The starting design is an antibody Fv modelled against a universal stress family protein from Mycobacterium.

Target sequence: MSVVVGYLAGRVGPSALQLAVRMARTLNTSLRVATIVPKPWLPGSLTQPDYEQWADELAADSAAEAQRYLRKVSDGVEVSYLHHEHRSVSGGLIEVVEEAHAEMLVLGSFPSGRRARVLIGSTADWLLHSSPVPVAISLASTTPTPAG

Starting design: VH: EVQLQESGPSLVKPSQTLSLTCSVTGDSVTRYDWSWIRKFPGNKLEYMGYITYSGGTTYHPSLKSRISITRDTSKNQYYLQLNSVTTEDTATYYCASGNLSVWGAGTTVTVSS VL: DIVLTQSPATLSVTPGDSVSLSCRASQSIDTRLHWYQQKSHESPRLLIKYSLLLESGIPSRFSGSGSGTDFTLSINSVETEDFGMYFCQQSQQTIYTFGGGTKLEIK

Folding the sequences together gives this model.
């Protein structure tokens, strides 16, 4: 059994990793850091070596970034890193959760706009209706700027 | 699902040419890069070279003078040719995808008189 | 040109033990280090790519770590099917190189 957290360098903040470690520690279980790599919907047109190299490097960069952050905060928690190619982030995360027999899925959120708001994207909204396991969402900072 | 299978002789005499075939199923040979690797007695692995999806080749410098990797897109196969073999070329030969994620079963070739 | 040195040459363990296998590169290869398992009479099987990433279908008891020159493959609670040879491989250079291997055997 494990906790799964979705992570992508440059797109998902480290707060999702923090929440995921706390959940894995509380549940006395391991943590899987999953990167969902976009699988292009291109019938027969993209060269496979170019896509494979790009996907591997994106996943490797994401795992390395996550590991650098988690090294300071993951004491006592077993962490593994994986990637999964899928047309959608939400579909990919559900497949990872099912294959890993996970107890929980952890998501990040993105800050947006000129006003620091918490936005739950369509991925998170869809997963709340479709996930076979409990979903926890790490919210970005909600401290508003003076303009907004 | 891409699958690879090596075929060729198990015994080759010194000074002869070793010729091996890799048959590719599950996708086109023109879609990926393809490699040849060999494993010597004593568990030493050597990357011999590769052919790209567009037909370009790159070889291990120590083999460059006597190695050739080619393909036949109509048969969905790629090939290893190693000229002027010696007993030091005795090994198990593997074909593999360019990123080494998929391997053939391997074929053992002995170079002996 | 990049030499990968694996240690130890042999590990003798009992099923259920946890083990770590080492691979050291002669120069920095960032995270471009990959791990393979090869059992008797089988071809190599990719376990871990880019130092950290678990390949699809590989049990989670396998994990990798390291960057630069020092890399580790860890197996938590060895199972009987895990015995065999383990190789590291670098992809920093166009012509790949492999380590000399570590044999994992039953005690």
């Amino acid at each position: 059994m494990s906790v799964v957290v979705g992570y992508l360098a440059g797109r998902v903040g480290p707060s999702a990793l923090q929440l995921a470690v706390r959940m894995a520690r509380t549940l006395n279980t391991s943590l899987r850091v999953a990167t969902i790599v976009p699988k292009p919907w291109l019938p027969g047109s993209l060269t496979q070596p170019d896509y494979e190299q790009w996907a591997d490097e994106l996943a490797a960069d994401s795992a390395a970034e996550a590991q650098r952050y988690l090294r300071k905060v993951s004491d006592g928690v077993e962490v593994s890193y994986l990637h999964h190619e899928h047309r959608s982030v939400s579909g990919g995360l559900i497949e990872v959760v099912e294959e890993a027999h996970a107890e929980m899925l952890v998501l990040g959120s993105f800050p947006s706009g000129r006003r620091a708001r918490v936005l739950i994207g369509s991925t998170a909204d869809w997963l709340l209706h479709s996930s076979p396991v409990p979903v926890a969402i790490s919210l970005a900072s909600t401290t508003p700027t003076p303009a907004g | 699902e891409v699958q690879l299978q090596e075929s060729g002789p198990s015994l080759v005499k010194p000074s002869q040419t070793l010729s091996l075939t890799c048959s590719v199923t599950g996708d086109s040979v023109t879609r990926y890069d393809w490699s040849w690797i060999r494993k010597f007695p004593g568990n030493k692995l050597e990357y011999m070279g590769y052919i790209t999806y567009s037909g370009g080749t790159t070889y291990h410098p120590s083999l460059k003078s006597r190695i050739s990797i080619t393909r036949d897109t109509s048969k969905n196969q790629y090939y290893l040719q190693l000229n002027s073999v010696t007993t030091e070329d005795t090994a198990t030969y593997y074909c593999a995808s360019g990123n080494l994620s998929v391997w053939g079963a391997g074929t053992t070739v002995t170079v002996s008189s | 040109d990049i030499v990968l040195t694996q240690s130890p040459a042999t590990l003798s363990v009992t099923p259920g033990d946890s083990v770590s296998l080492s691979c050291r590169a002669s120069q920095s290869i960032d995270t471009r280090l990959h791990w393979y398992q090869q059992k008797s009479h089988e071809s190599p099987r990719l376990l871990i790519k880019y130092s950290l990433l678990l390949e699809s279908g590989i049990p989670s008891r396998f994990s990798g770590s390291g960057s630069g020159t020092d890399f580790t493959l860890s197996i938590n609670s060895v199972e009987t099917e895990d015995f065999g040879m383990y190789f590291c491989q670098q992809s920093q250079q166009t012509i790949y190189t492999f380590g000399g291997g570590t044999k994992l055997e039953i005690k």

Numbering runs sequentially along each chain; H: and L: mark the binder's heavy and light chains, and unprefixed residues are the target's. All structures and outcomes here come from computational comparison of predicted interfaces, not from measurement.

The Fv lies along a helical stretch of the target and a neighbouring strand. At one end, H:Tyr32, H:Asp33 and H:Tyr53 gather around Thr47, Gln48, Pro49 and Glu52. Further along, L:Lys49 forms a salt bridge with Asp56, while L:Tyr50, L:Leu52 and L:Leu53 of CDR-L2 cover an alanine-rich helix face and reach Tyr81 and Leu82. L:Leu54 makes a backbone hydrogen bond with Tyr81, and the framework residues L:Ser60 and L:Asn76 hydrogen-bond to Arg32 and Glu78, respectively. This design is the first baseline, the best so far against which each candidate is judged.

## Candidate 1

H:p.Arg31Phe replaces a CDR-H1 arginine that only grazes Gln48 and Pro49. For this variant, we'd expect weaker binding than the baseline's. No reliable pose emerges, but a rigid, hydrophobic ring may suit this polar edge less well than a flexible arginine.

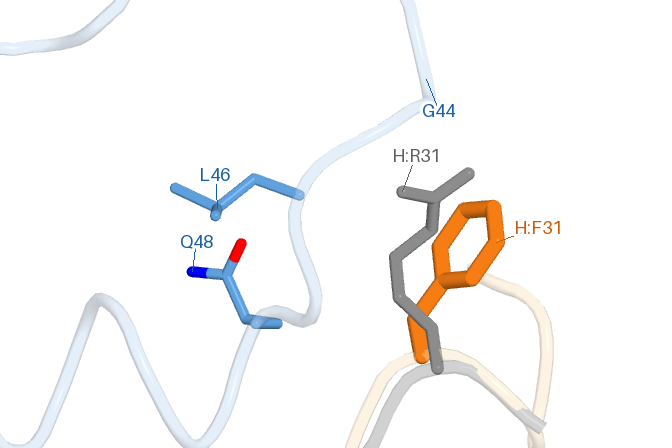
H:p.Arg31Phe is overlaid on the baseline pose near Gly44, Leu46 and Gln48, with the old side chain gray, the new one orange and target residues blue. These views use one predicted model apiece and draw its polar contacts as dashes; some don't hold up in repeat predictions, and the text doesn't count them.

## Candidate 2

L:p.Leu52Ala shortens a CDR-L2 side chain resting against Ala63, Gln67 and Tyr81. Following this replacement, the complex shows greatly impaired predicted binding. Its arrangement is uncertain, though a methyl group probably cannot span helix and strand as leucine does.

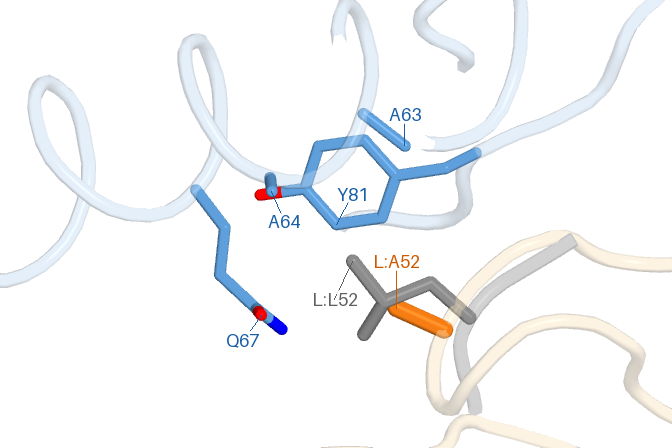
L:p.Leu52Ala is shown with Ala63, Ala64, Gln67 and Tyr81.

## Candidate 3

L:p.Tyr50Phe removes the hydroxyl from a CDR-L2 ring lying on Asp56 and Ala60. The binder is predicted to underperform the baseline, and cannot be placed with confidence. The hydroxyl may help beside this acidic surface, although the baseline shows no hydrogen bond from it to the target.

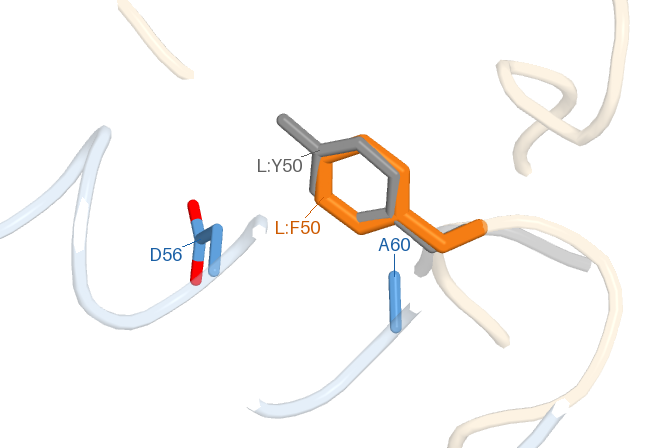
L:p.Tyr50Phe is shown with Asp56 and Ala60.

## Candidate 4

L:p.Tyr50His puts a smaller, polar ring in place of the same tyrosine over Asp56 and Ala60. We'd expect weaker binding than the baseline's. Again the pose is unresolved; polarity alone seems not to substitute for tyrosine's size and shape.

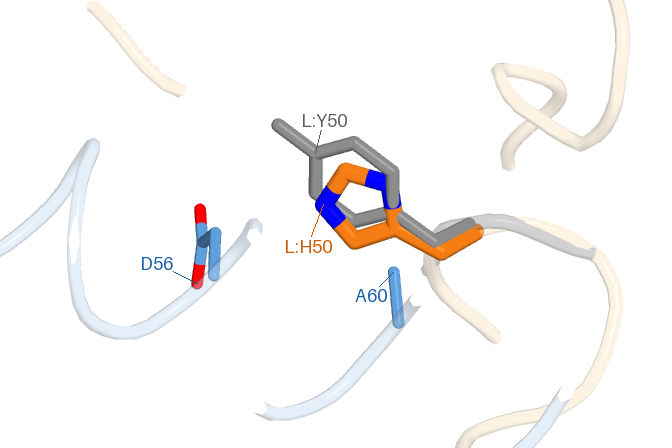
L:p.Tyr50His is shown with Asp56 and Ala60.

## Candidate 5

L:p.Arg32Lys/p.Gln93Gly changes a CDR-L1 arginine that brushes Glu57 and a CDR-L3 glutamine with no persistent target contact. Following the pair, the complex shows improved predicted binding, and this becomes the baseline. Neither new residue holds a contact with the target, so the contacts do not explain the gain, and neither replacement can be credited alone.

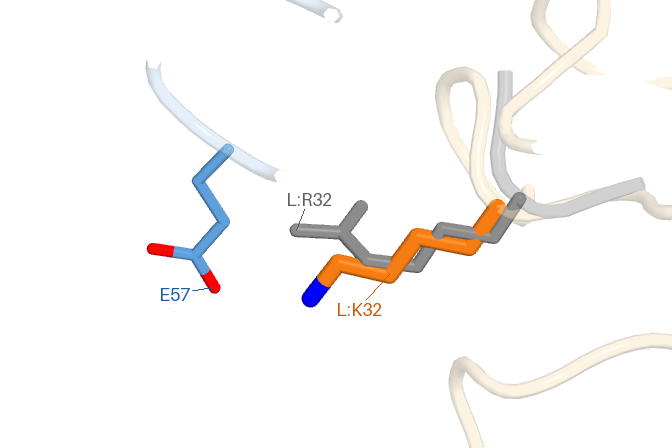
L:p.Arg32Lys is shown with Glu57.

## Candidate 6

H:p.Tyr32Ser removes a CDR-H1 ring that sits against Gln48 and Glu52. The binder performs about like the baseline in the prediction, so tyrosine stays. The serine hydrogen-bonds to Gln48, which plausibly offsets the lost packing.

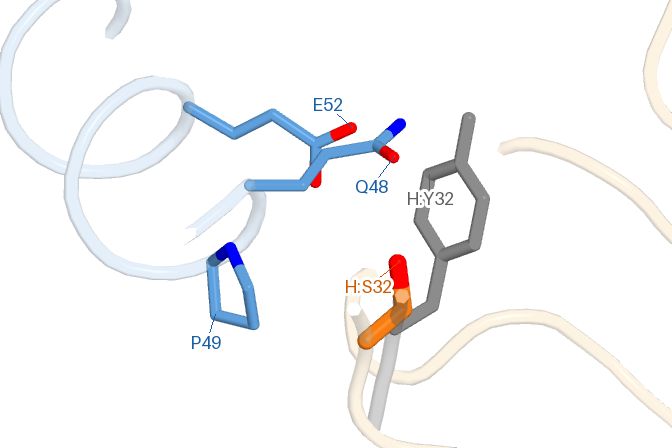
H:p.Tyr32Ser is shown with Gln48, Pro49 and Glu52.

## Candidate 7

H:p.Arg31Gln/L:p.Tyr50Asp replaces the arginine, which in the current baseline hydrogen-bonds to Gln48, and the tyrosine covering Asp56 and Ala60. For this variant, we'd expect far weaker binding. There is no dependable pose to inspect. A carboxylate beside Asp56 could be repulsive, but the loss of the arginine may also contribute.

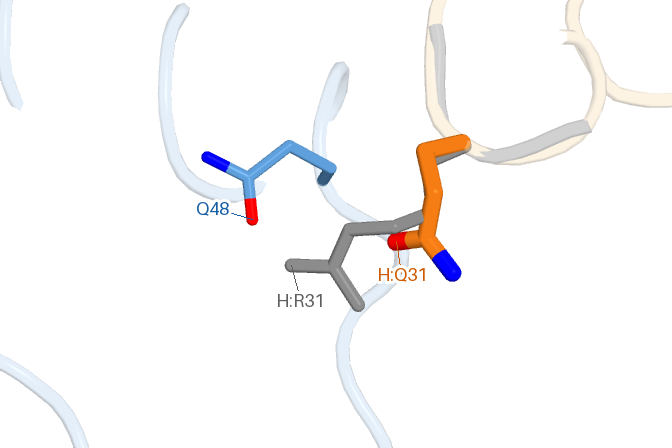
H:p.Arg31Gln is overlaid on the baseline pose beside Gln48.

## Candidate 8

L:p.Tyr50Arg/p.Leu53Val alters the tyrosine on Asp56 and Ala60 together with a leucine nestled among Ala59, Ala60, Ala63, Tyr81 and Leu82. Following these replacements, predicted binding is severely impaired, and the model settles on no clear arrangement. Arginine might seem a natural partner for Asp56, but it gives up the ring, while valine probably underfills the hydrophobic patch. Their effects cannot be separated.

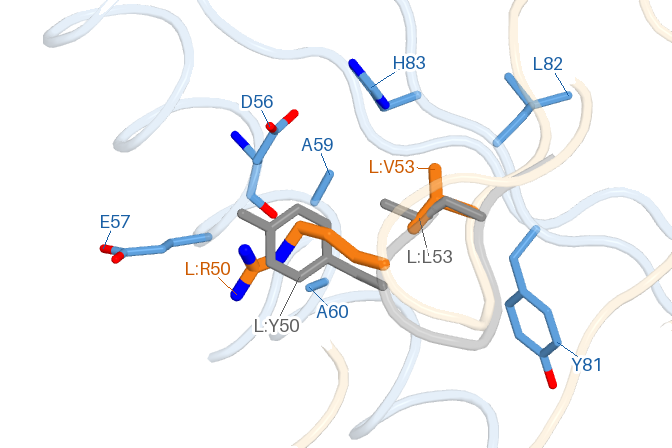
L:p.Tyr50Arg/p.Leu53Val is shown with Asp56, Glu57, Ala59, Ala60, Tyr81, Leu82 and His83.

## Candidate 9

H:p.Asp33Thr/L:p.Leu52Pro changes a CDR-H1 aspartate lying against Pro49 and the leucine that now contacts Ala63 and Gln67. The binder is predicted to underperform the baseline. The threonine merely skims Asp50, and the proline meets Gln67 and Tyr81. Losing the packing on Pro49 or Ala63, or constraining the CDR-L2 backbone, could each be responsible.

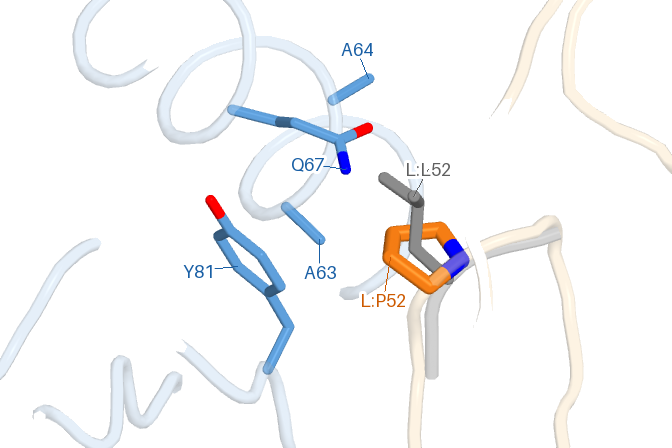
L:p.Leu52Pro is shown with Ala63, Ala64, Gln67 and Tyr81.

## Candidate 10

L:p.Tyr50Leu swaps the ring over Asp56 and Ala60 for a branched aliphatic side chain. We'd expect weaker binding than the baseline's. Leucine reaches both of the same residues, so merely touching them is not enough. Taken with phenylalanine and histidine, this suggests that the site prefers a broad ring and a polar tip together.

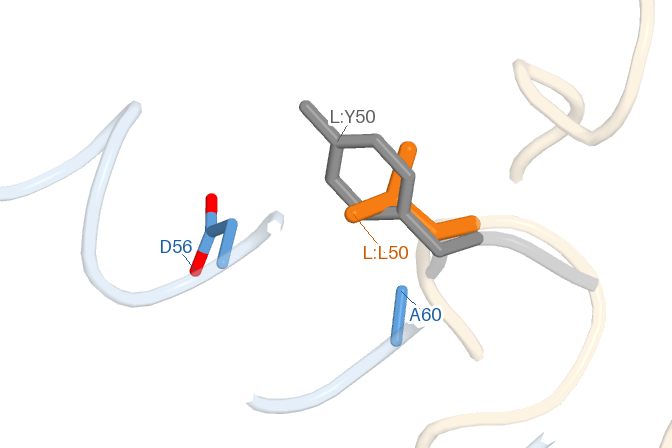
L:p.Tyr50Leu is shown with Asp56 and Ala60.

## Candidate 11

L:p.Lys49Trp/p.Leu53Lys replaces the framework lysine salt-bridged to Asp56 and the leucine seated among Ala59, Ala60, Ala63, Tyr81 and Leu82. Following the pair, the complex shows greatly impaired predicted binding, with no trustworthy pose. Tryptophan cannot form the salt bridge, and the new lysine would bring charge into a nonpolar patch; either or both could account for the loss.

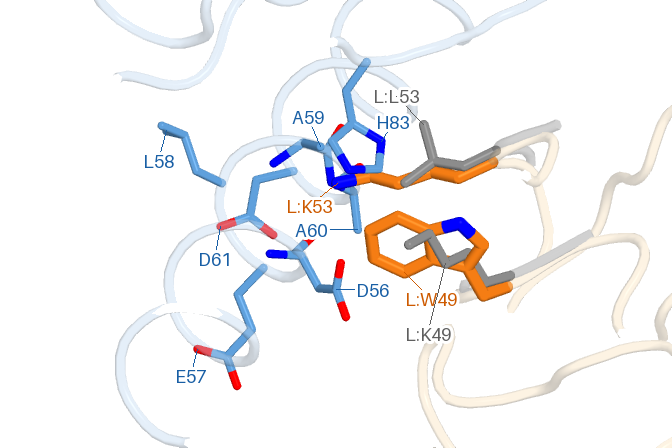
L:p.Lys49Trp/p.Leu53Lys is overlaid on the baseline pose beside Asp56 through Asp61 and His83.

## Candidate 12

H:p.Asp33Asn turns the carboxylate next to Pro49 into an amide. The binder is predicted to outperform the baseline and takes its place. Asparagine still rests on Pro49, so the likely benefit is shedding a negative charge near Asp50 and Glu52 while keeping nearly the same shape.

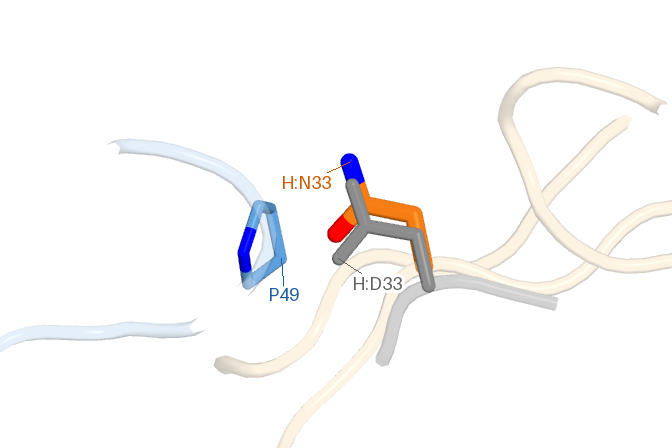
H:p.Asp33Asn is shown with Pro49.

## Candidate 13

H:p.Tyr53Arg replaces a CDR-H2 ring lying across Thr47 and Pro49. For this variant, we'd expect weaker binding than the baseline's. Arginine keeps the contact with Pro49 but loses Thr47. Aromatic rings pack well against proline, and a flexible, charged chain probably covers this spot less effectively.

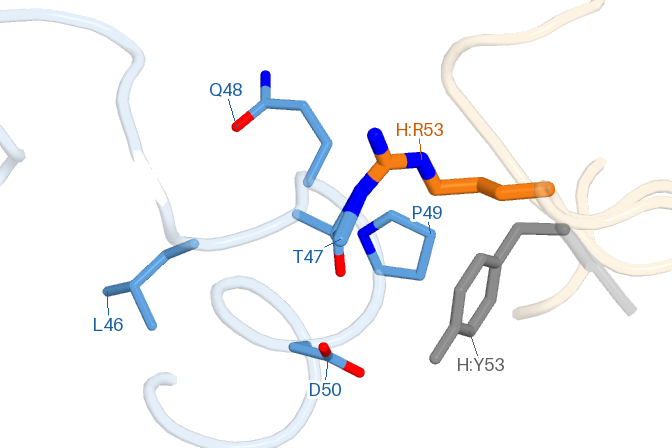
H:p.Tyr53Arg is shown with Leu46, Thr47, Gln48, Pro49 and Asp50.

## Candidate 14

H:p.Asn33Tyr enlarges the newly installed asparagine against Pro49. Following this replacement, the complex shows impaired predicted binding. Tyrosine also contacts Pro49 but picks up no further partner. Since both residues are neutral, the position appears to need compactness as well.

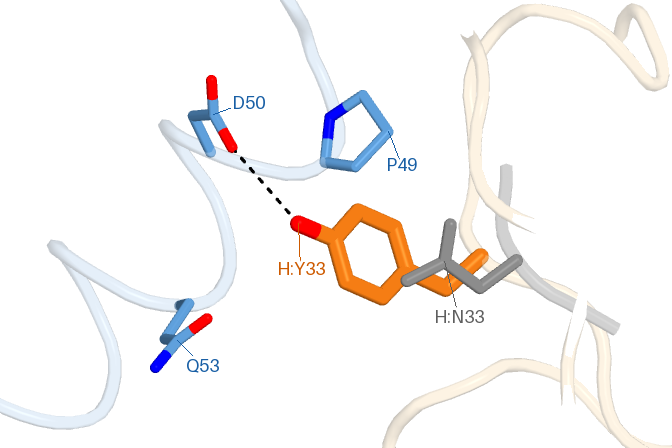
H:p.Asn33Tyr is shown with Pro49, Asp50 and Gln53.

## Candidate 15

L:p.Thr31Leu lengthens a CDR-L1 residue that has no lasting contact with the target. The binder is predicted to outperform the baseline, and the replacement is kept. Leucine settles on Ala60 and Ala64, probably extending the hydrophobic cover of the helix, where small alanines leave room for it.

The rest of the interface adjusts too. H:Arg31 gains packing on Gln48, L:Tyr50 reaches Glu57, and L:Ser60 hydrogen-bonds to Glu78, while L:Leu52 loses Gln67 and L:Leu53 loses Ala63.

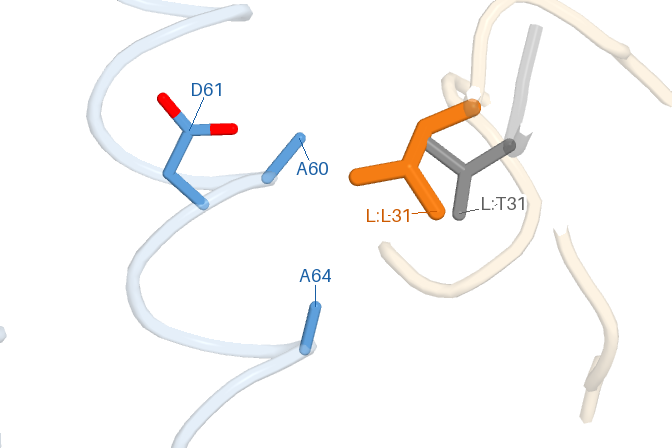
L:p.Thr31Leu is shown with Ala60, Asp61 and Ala64.

## The resulting design

Candidate 15 is the best overall, carrying H:p.Asp33Asn and L:p.Thr31Leu/p.Arg32Lys/p.Gln93Gly. Its interface is modelled with confidence, and its predicted binding is far better than the starting design's.

Final design: VH: EVQLQESGPSLVKPSQTLSLTCSVTGDSVTRYNWSWIRKFPGNKLEYMGYITYSGGTTYHPSLKSRISITRDTSKNQYYLQLNSVTTEDTATYYCASGNLSVWGAGTTVTVSS VL: DIVLTQSPATLSVTPGDSVSLSCRASQSIDLKLHWYQQKSHESPRLLIKYSLLLESGIPSRFSGSGSGTDFTLSINSVETEDFGMYFCQQSQGTIYTFGGGTKLEIK

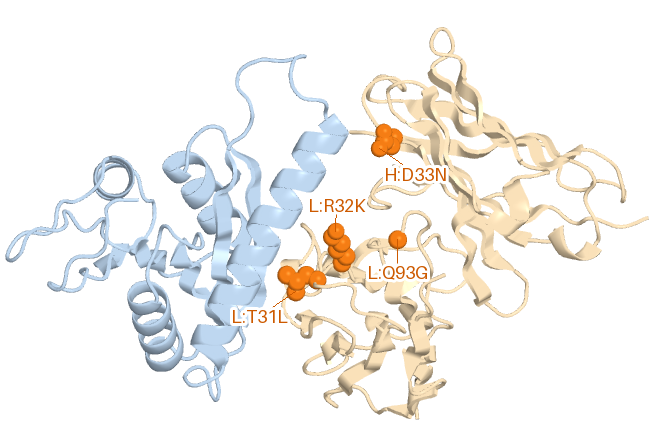
The whole final complex is shown with the target pale blue, the binder pale orange and the side chains that differ from the start as orange spheres.

## What this target wants

The predictions favor hydrophobic cover over Ala59, Ala60, Ala63 and Ala64 and the adjoining Tyr81 and Leu82, supplied by L:Leu31, L:Leu52 and L:Leu53. Around Asp56 they favor L:Tyr50, which no tested alternative matches, beside the salt bridge from L:Lys49. The evidence for L:Lys49 and L:Leu53 is less direct, since they change only in paired replacements. The backbone bond from L:Leu54 to Tyr81 and the framework hydrogen bonds to Glu78 complete this side, though none is tested.

Around Gln48 and Pro49, the models prefer a ring at H:Tyr53, a compact neutral amide at H:Asn33, and a long polar side chain at H:Arg31. H:Tyr32 is more forgiving, as a hydrogen-bonding serine does about as well.

The predictions argue against trimming the CDR-L2 leucines, replacing L:Tyr50, or putting an acidic or bulky residue in place of H:Asn33. Acidic as this surface is, no candidate that trades a packing residue for a positive charge is predicted to bind better.